# Mutating a nanobody against a bacterial DUF134 protein

A helical methionine, touched by two of the nanobody's loops, sits at the heart of the binding site on this bacterial DUF134 domain-containing protein. All structures and binding effects described here are computed, not measured.

Target sequence: MTKLQQIPLFQDELEAMRLCDGEELTQDDAGKNMGVSRGTVQRLLAVGRKKMVRALTEGKALIIKNEQ

Starting nanobody: QVQLQESGGGLVQAGGSLRLSCAASEHKSIILAAGWFRQAPGKEREFVAAIIWGTGDTYYADSVKGRFTISRDNAKRTQYLQMSSLKPEDTAVYYCAAVVLLEDDGEYEVKPYWGQGTQVTVSS

Computed backbone of the complex, before any changes:
Amino acid sequence: MTKLQQIPLFQDELEAMRLCDGEELTQDDAGKNMGVSRGTVQRLLAVGRKKMVRALTEGKALIIKNEQ
Amino acid sequence: QVQLQESGGGLVQAGGSLRLSCAASEHKSIILAAGWFRQAPGKEREFVAAIIWGTGDTYYADSVKGRFTISRDNAKRTQYLQMSSLKPEDTAVYYCAAVVLLEDDGEYEVKPYWGQGTQVTVSS
């Protein structure tokens, strides 16, 4: 584990995926929930989902980070 | 704890087909991504296929493109690997994997989970 590079997953990226991929909210509704625009939710989802692919294909660990 | 249960492995002749299944337990968890890896005797574990659970977007190793298809069924929390045009070099133990979001004691965790593996043997 520590020998592999870790992928940082920020809490807003995680929350967007929880709402949209887990609770099946629309991006509009997730945006309302999070206090951000639908376009911000779309960007967070794109980044978060790409990190999921990297974790699987590259065998890297995910580490949840606080937002900056 | 999330548990992944594989099924569908076995012995098949070259050119044949198999479908592997992998079901995820813990219905409160959210599957974010899923995939398959394989390990042949004397070789390192290699990536086979992955799917993004929310979009259905798929990714494949070059060695299996056009022959294997990964899919998922949200209602059953199950991913599938359809293997076709099987070759002896596809012989391996196949491991399912998933990246899962869990809430534990008010905190979210995102962790990969692995199955115990299922043997696929392709004979000439």

Residues are numbered sequentially along each chain, not by an antibody scheme. The methionine is target Met52, met by binder Leu32 and Ala33 in the CDR1 loop and Val99 in CDR3. CDR3 also reaches target Leu14, Arg18 and Leu56 on helices and Leu9, Leu62 and Ile64 on strands. CDR2 rests on target Arg49 and Val53, while framework Phe37 and Phe47 meet target Leu56 and Thr57.

1. The V99I variant's affinity is estimated to be higher than that of the starting design. In CDR3, Val99 lies against target Met52 and Leu56. Isoleucine keeps both and also reaches target Leu62, so its extra carbon probably fills spare hydrophobic space. This variant becomes the running best.

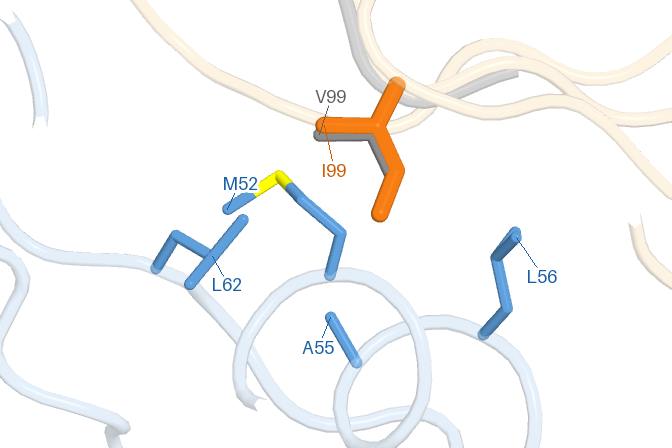
V99I, with the old side chain gray, the new one orange, and target Met52, Ala55, Leu56 and Leu62 blue. The close-ups each come from a single predicted structure, whose polar contacts are dashed; the description keeps to bonds found in a majority of the models.

2. With G54L+Y59F+V110A, the binder is expected to bind far less tightly. Beforehand, CDR2 Gly54 grazes target Asp21, Tyr59 rests on target Val53, and CDR3 Val110 nestles among target Leu9, Leu14, Leu62 and Ile64. The variant cannot be placed reliably on the target. Alanine may underfill that hydrophobic cluster, or leucine may crowd position 54, but the mutations cannot be separated here. None is kept.

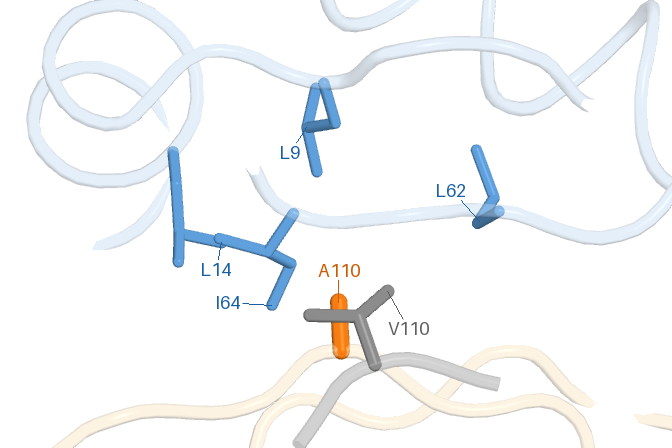
V110A with target Leu9, Leu14, Leu62 and Ile64.

3. Introducing L32W+I99V+V110F sharply decreases predicted affinity. Binder Leu32 and Ile99 both contact target Met52, and Val110 occupies the hydrophobic cluster. No dependable model of the new complex emerges. The two large rings may overfill the site while valine undoes the earlier gain, though each one's share is unknown. The running best stands.

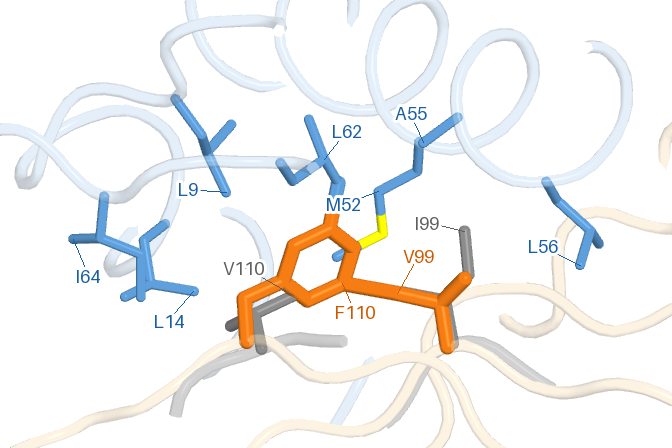
V110F and I99V with target Leu9, Leu14, Met52, Ala55, Leu56, Leu62 and Ile64.

4. For V100F, predicted affinity is about level. Neither valine nor phenylalanine makes lasting contact with the target from this CDR3 position, so the ring apparently has nothing to bury itself against. Val100 stays.

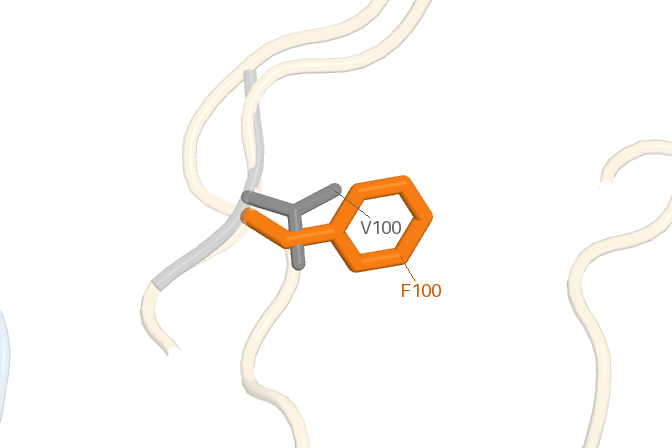
V100F, with no target residue near enough to draw.

5. The L101Q variant's affinity is estimated to be far lower than that of the running best. CDR3 Leu101 lies against target Leu14 and Arg18, whose long aliphatic stem can act as a hydrophobic surface. The glutamine variant has no trustworthy bound model, but burying a polar amide here is plausibly costly. Leu101 stays.

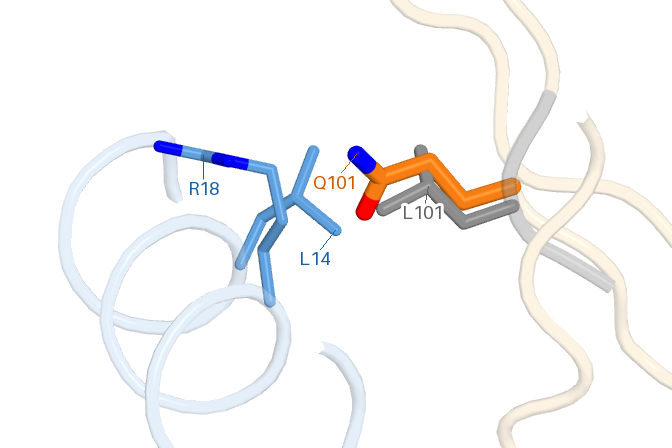
L101Q with target Leu14 and Arg18.

6. With I30L, the binder is expected to bind about as tightly. Both isomers rest on target Gly22 from CDR1. Glycine offers no side chain to interlock with, which may be why branching matters little. Ile30 is retained.

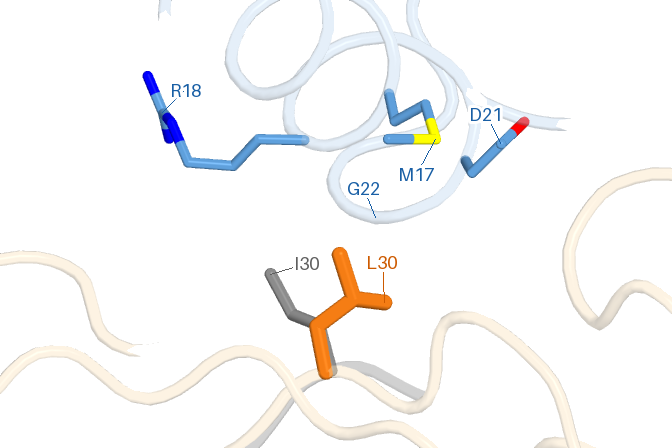
I30L with target Met17, Arg18, Asp21 and Gly22.

7. Introducing L32P+A33E+G35R greatly decreases predicted affinity. In CDR1, Leu32 and Ala33 cover target Met52, while Gly35 has no stable contact. How the variant would sit is uncertain. Proline could distort the loop, glutamate could force a charge against the methionine, and arginine may lack room. No single cause can be assigned, and all three are dropped.

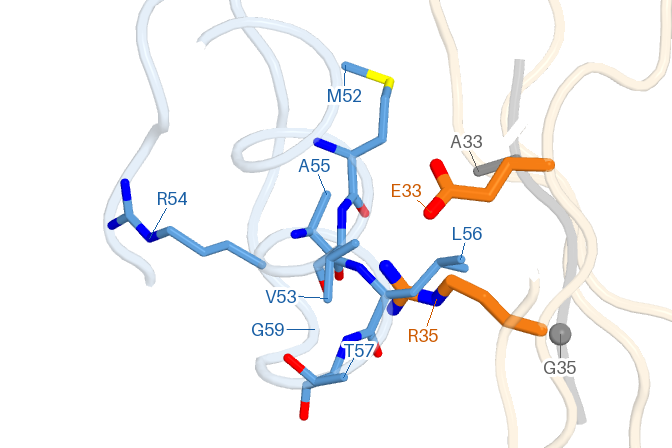
A33E and G35R laid onto the earlier design's pose, with target Met52, Val53, Leu56, Thr57 and neighbours.

8. For G54A, predicted affinity goes up. Where CDR2 Gly54 only brushes target Asp21, alanine settles against it, and binder Leu32 regains a contact with target Met17 that disappeared with V99I. The methyl group probably adds packing and may steady the loop. Ala54 joins Ile99 in the running best.

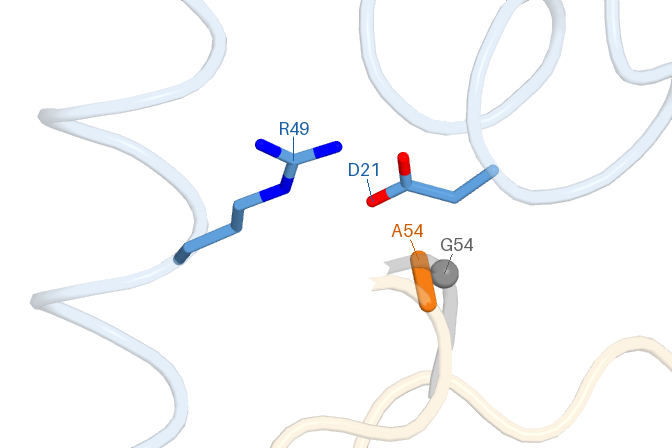
G54A with target Asp21 and Arg49.

9. The L32F+V100F+D105G variant's affinity is estimated to be higher than that of the running best. Phe32 keeps leucine's contacts with target Met17 and Met52 and adds Leu14, while binder Val110 picks up Met52. CDR3 positions 100 and 105 have no lasting contact before or after. Aromatic rings pair well with methionine, making Phe32 a plausible contributor, but this variant does not isolate it. All three carry forward.

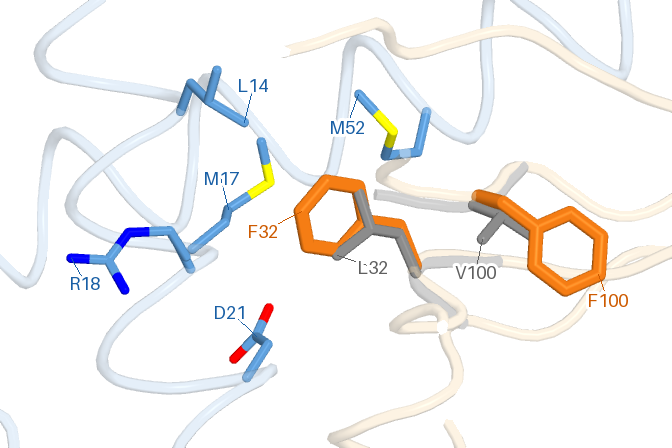
L32F and V100F with target Leu14, Met17, Arg18, Asp21 and Met52.

10. With I99F, the binder is expected to bind much less tightly. The ring keeps target Met52, Leu56 and Leu62 and adds Ala55. Elsewhere, binder Phe32 gains target Asp21 and binder Val110 loses target Leu9. These contacts alone do not explain so large a fall; perhaps a space that fits isoleucine takes a ring only under strain. Ile99 stays.

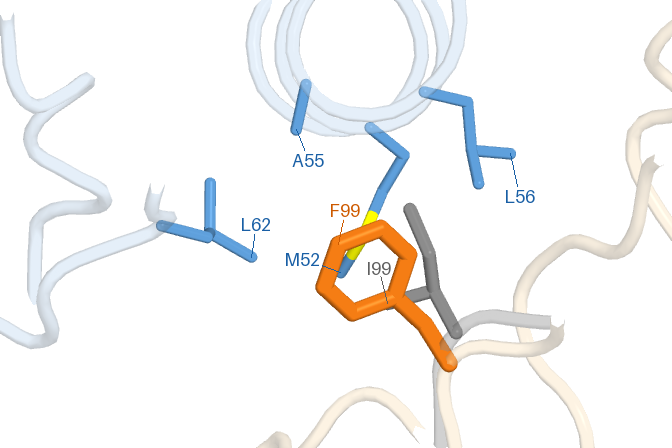
I99F with target Met52, Ala55, Leu56 and Leu62.

11. Introducing P112T increases predicted affinity. CDR3 Pro112 skims target Lys60, whereas threonine has no persistent contact, and binder Val110 lets go of target Met52. The contacts do not account for the gain, although removing proline's backbone constraint might help the loop settle. Thr112 carries forward.

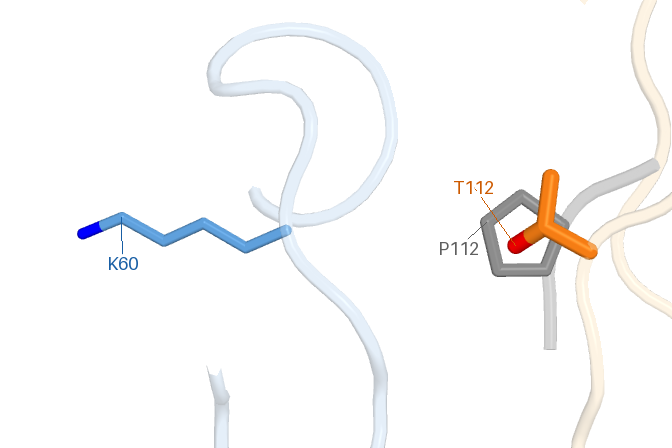
P112T with target Lys60.

12. For Y108L, predicted affinity is roughly flat. CDR3 Tyr108 lies along target Arg18 and hydrogen-bonds to it. Leucine contacts target Leu14 instead, and binder Val110 loses target Leu9. The new packing may offset the loss, or the hydrogen bond may be worth little in competition with water. Tyr108 remains.

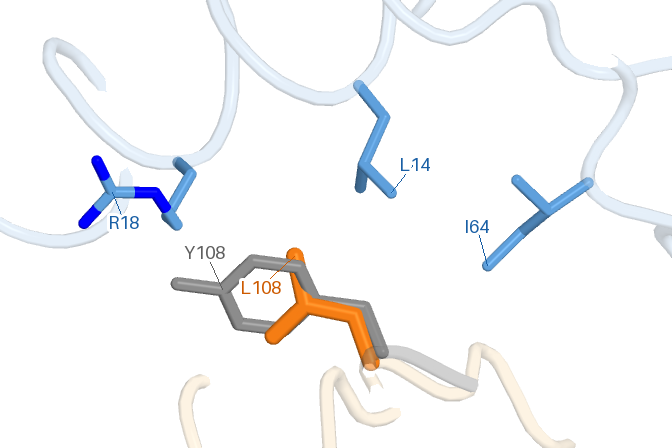
Y108L with target Leu14, Arg18 and Ile64.

13. The T55Y variant's affinity is estimated to be lower than that of the running best. CDR2 Thr55 sits against target Arg49, which tyrosine only grazes, and binder Val110 again loses target Leu9. The long, rigid side chain seems unable to tuck in as threonine does. Thr55 stays.

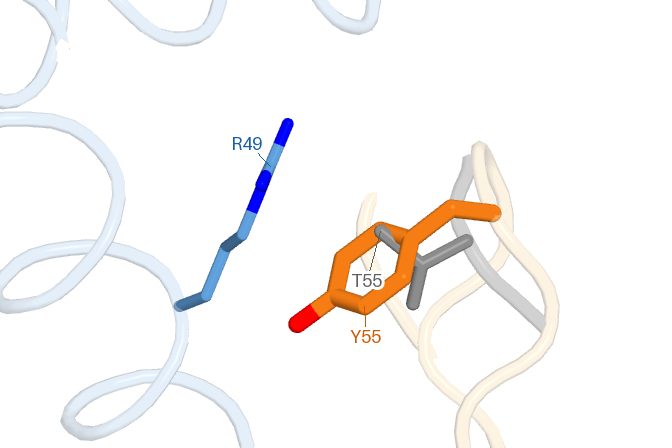
T55Y with target Arg49.

14. With Y59F, the binder is expected to bind about as tightly. Either ring covers target Val53, so the hydroxyl appears dispensable. This shifts suspicion for variant 2 toward G54L, V110A or both. Tyr59 is retained.

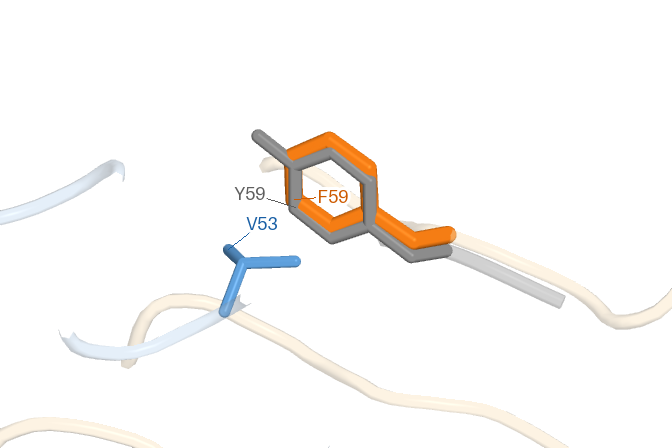
Y59F with target Val53.

15. Introducing F32L decreases predicted affinity. Leucine still meets target Met17 and Met52 but falls short of Leu14. This reversal isolates one mutation from variant 9 and suggests that the ring helps by spanning those hydrophobic side chains. Phe32 stays.

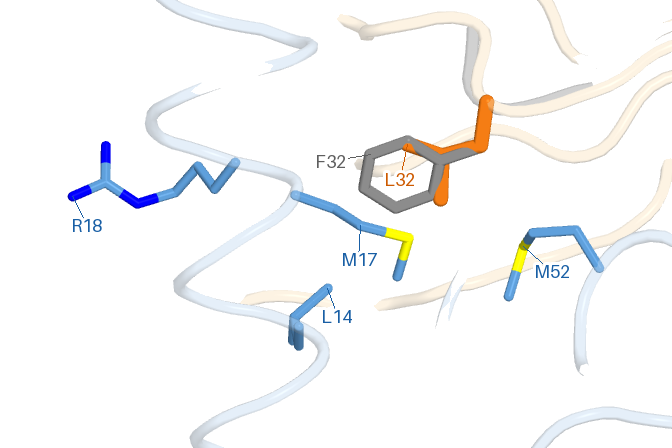
F32L with target Leu14, Met17, Arg18 and Met52.

16. For E109K, predicted affinity hardly moves. Both CDR3 side chains merely skim target Ile64, so charge seems unimportant here. Binder Val110 loses target Leu9, hinting that this loss alone does not explain the falls in variants 10 and 13. Glu109 remains.

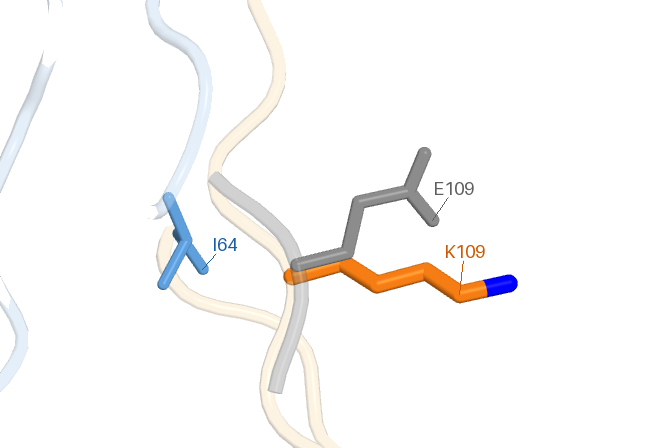
E109K with target Ile64.

17. The I99V+K111E+T112I variant's affinity is estimated to be lower than that of the running best. Within CDR3, Val99 keeps target Met52 and Leu56 but gives up Leu62, position 111 still has no stable contact, and Ile112 gains target Ala55. Losing Leu62 is a likely cost given variant 1, though the other mutations may contribute. None is kept.

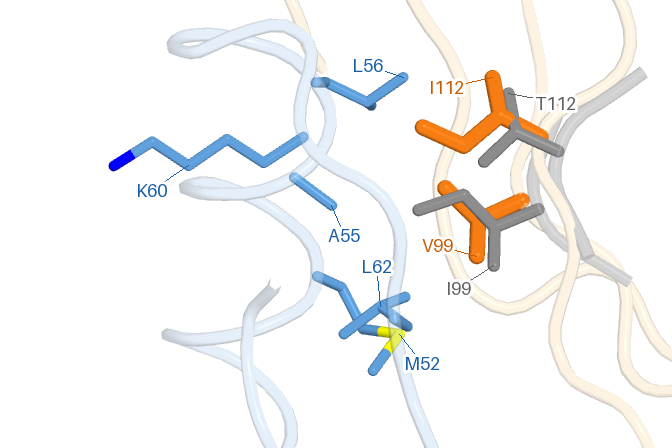
I99V and T112I with target Met52, Ala55, Leu56, Lys60 and Leu62.

The best design overall is variant 11, which carries L32F+G54A+V99I+V100F+D105G+P112T. Its interface is modelled with confidence, and it is predicted to bind far more tightly than the starting nanobody.

Final sequence: QVQLQESGGGLVQAGGSLRLSCAASEHKSIIFAAGWFRQAPGKEREFVAAIIWATGDTYYADSVKGRFTISRDNAKRTQYLQMSSLKPEDTAVYYCAAIFLLEDGGEYEVKTYWGQGTQVTVSS

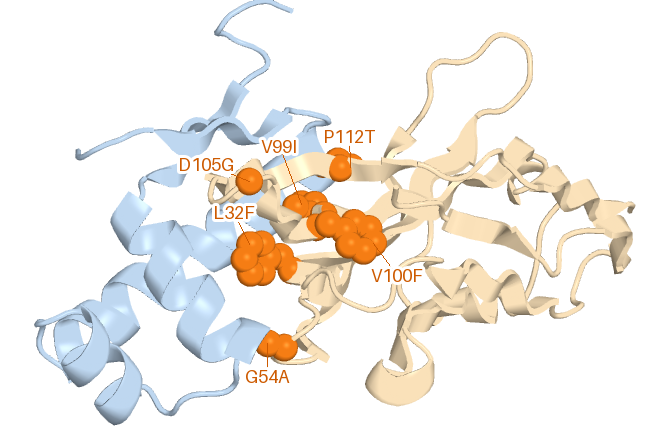
The final complex, with the target pale blue, the binder pale orange, and side chains that differ from the start as orange spheres.

Against this target, the predictions favor closely fitted hydrophobic side chains on and around Met52. Binder position 32 does better with phenylalanine than leucine, position 99 prefers isoleucine to both the smaller valine and the larger phenylalanine, and position 101 strongly prefers leucine to polar glutamine. Val110 covers the target's strands and is prudent to keep, although it is only ever changed alongside other mutations. In CDR2, the predictions favor compact Ala54 and Thr55 against target Asp21 and Arg49, and accept either ring at 59. Threonine is preferred to proline at binder position 112 for unclear reasons, while 30, 100, 108 and 109 tolerate the substitutions tried.

The predictions argue against rings at binder positions 55 and 99, against polarity at 101 and, less certainly, against proline and charges in the stretch of CDR1 by target Met52. Additional contacts appear to help only when the side chain fits the space available.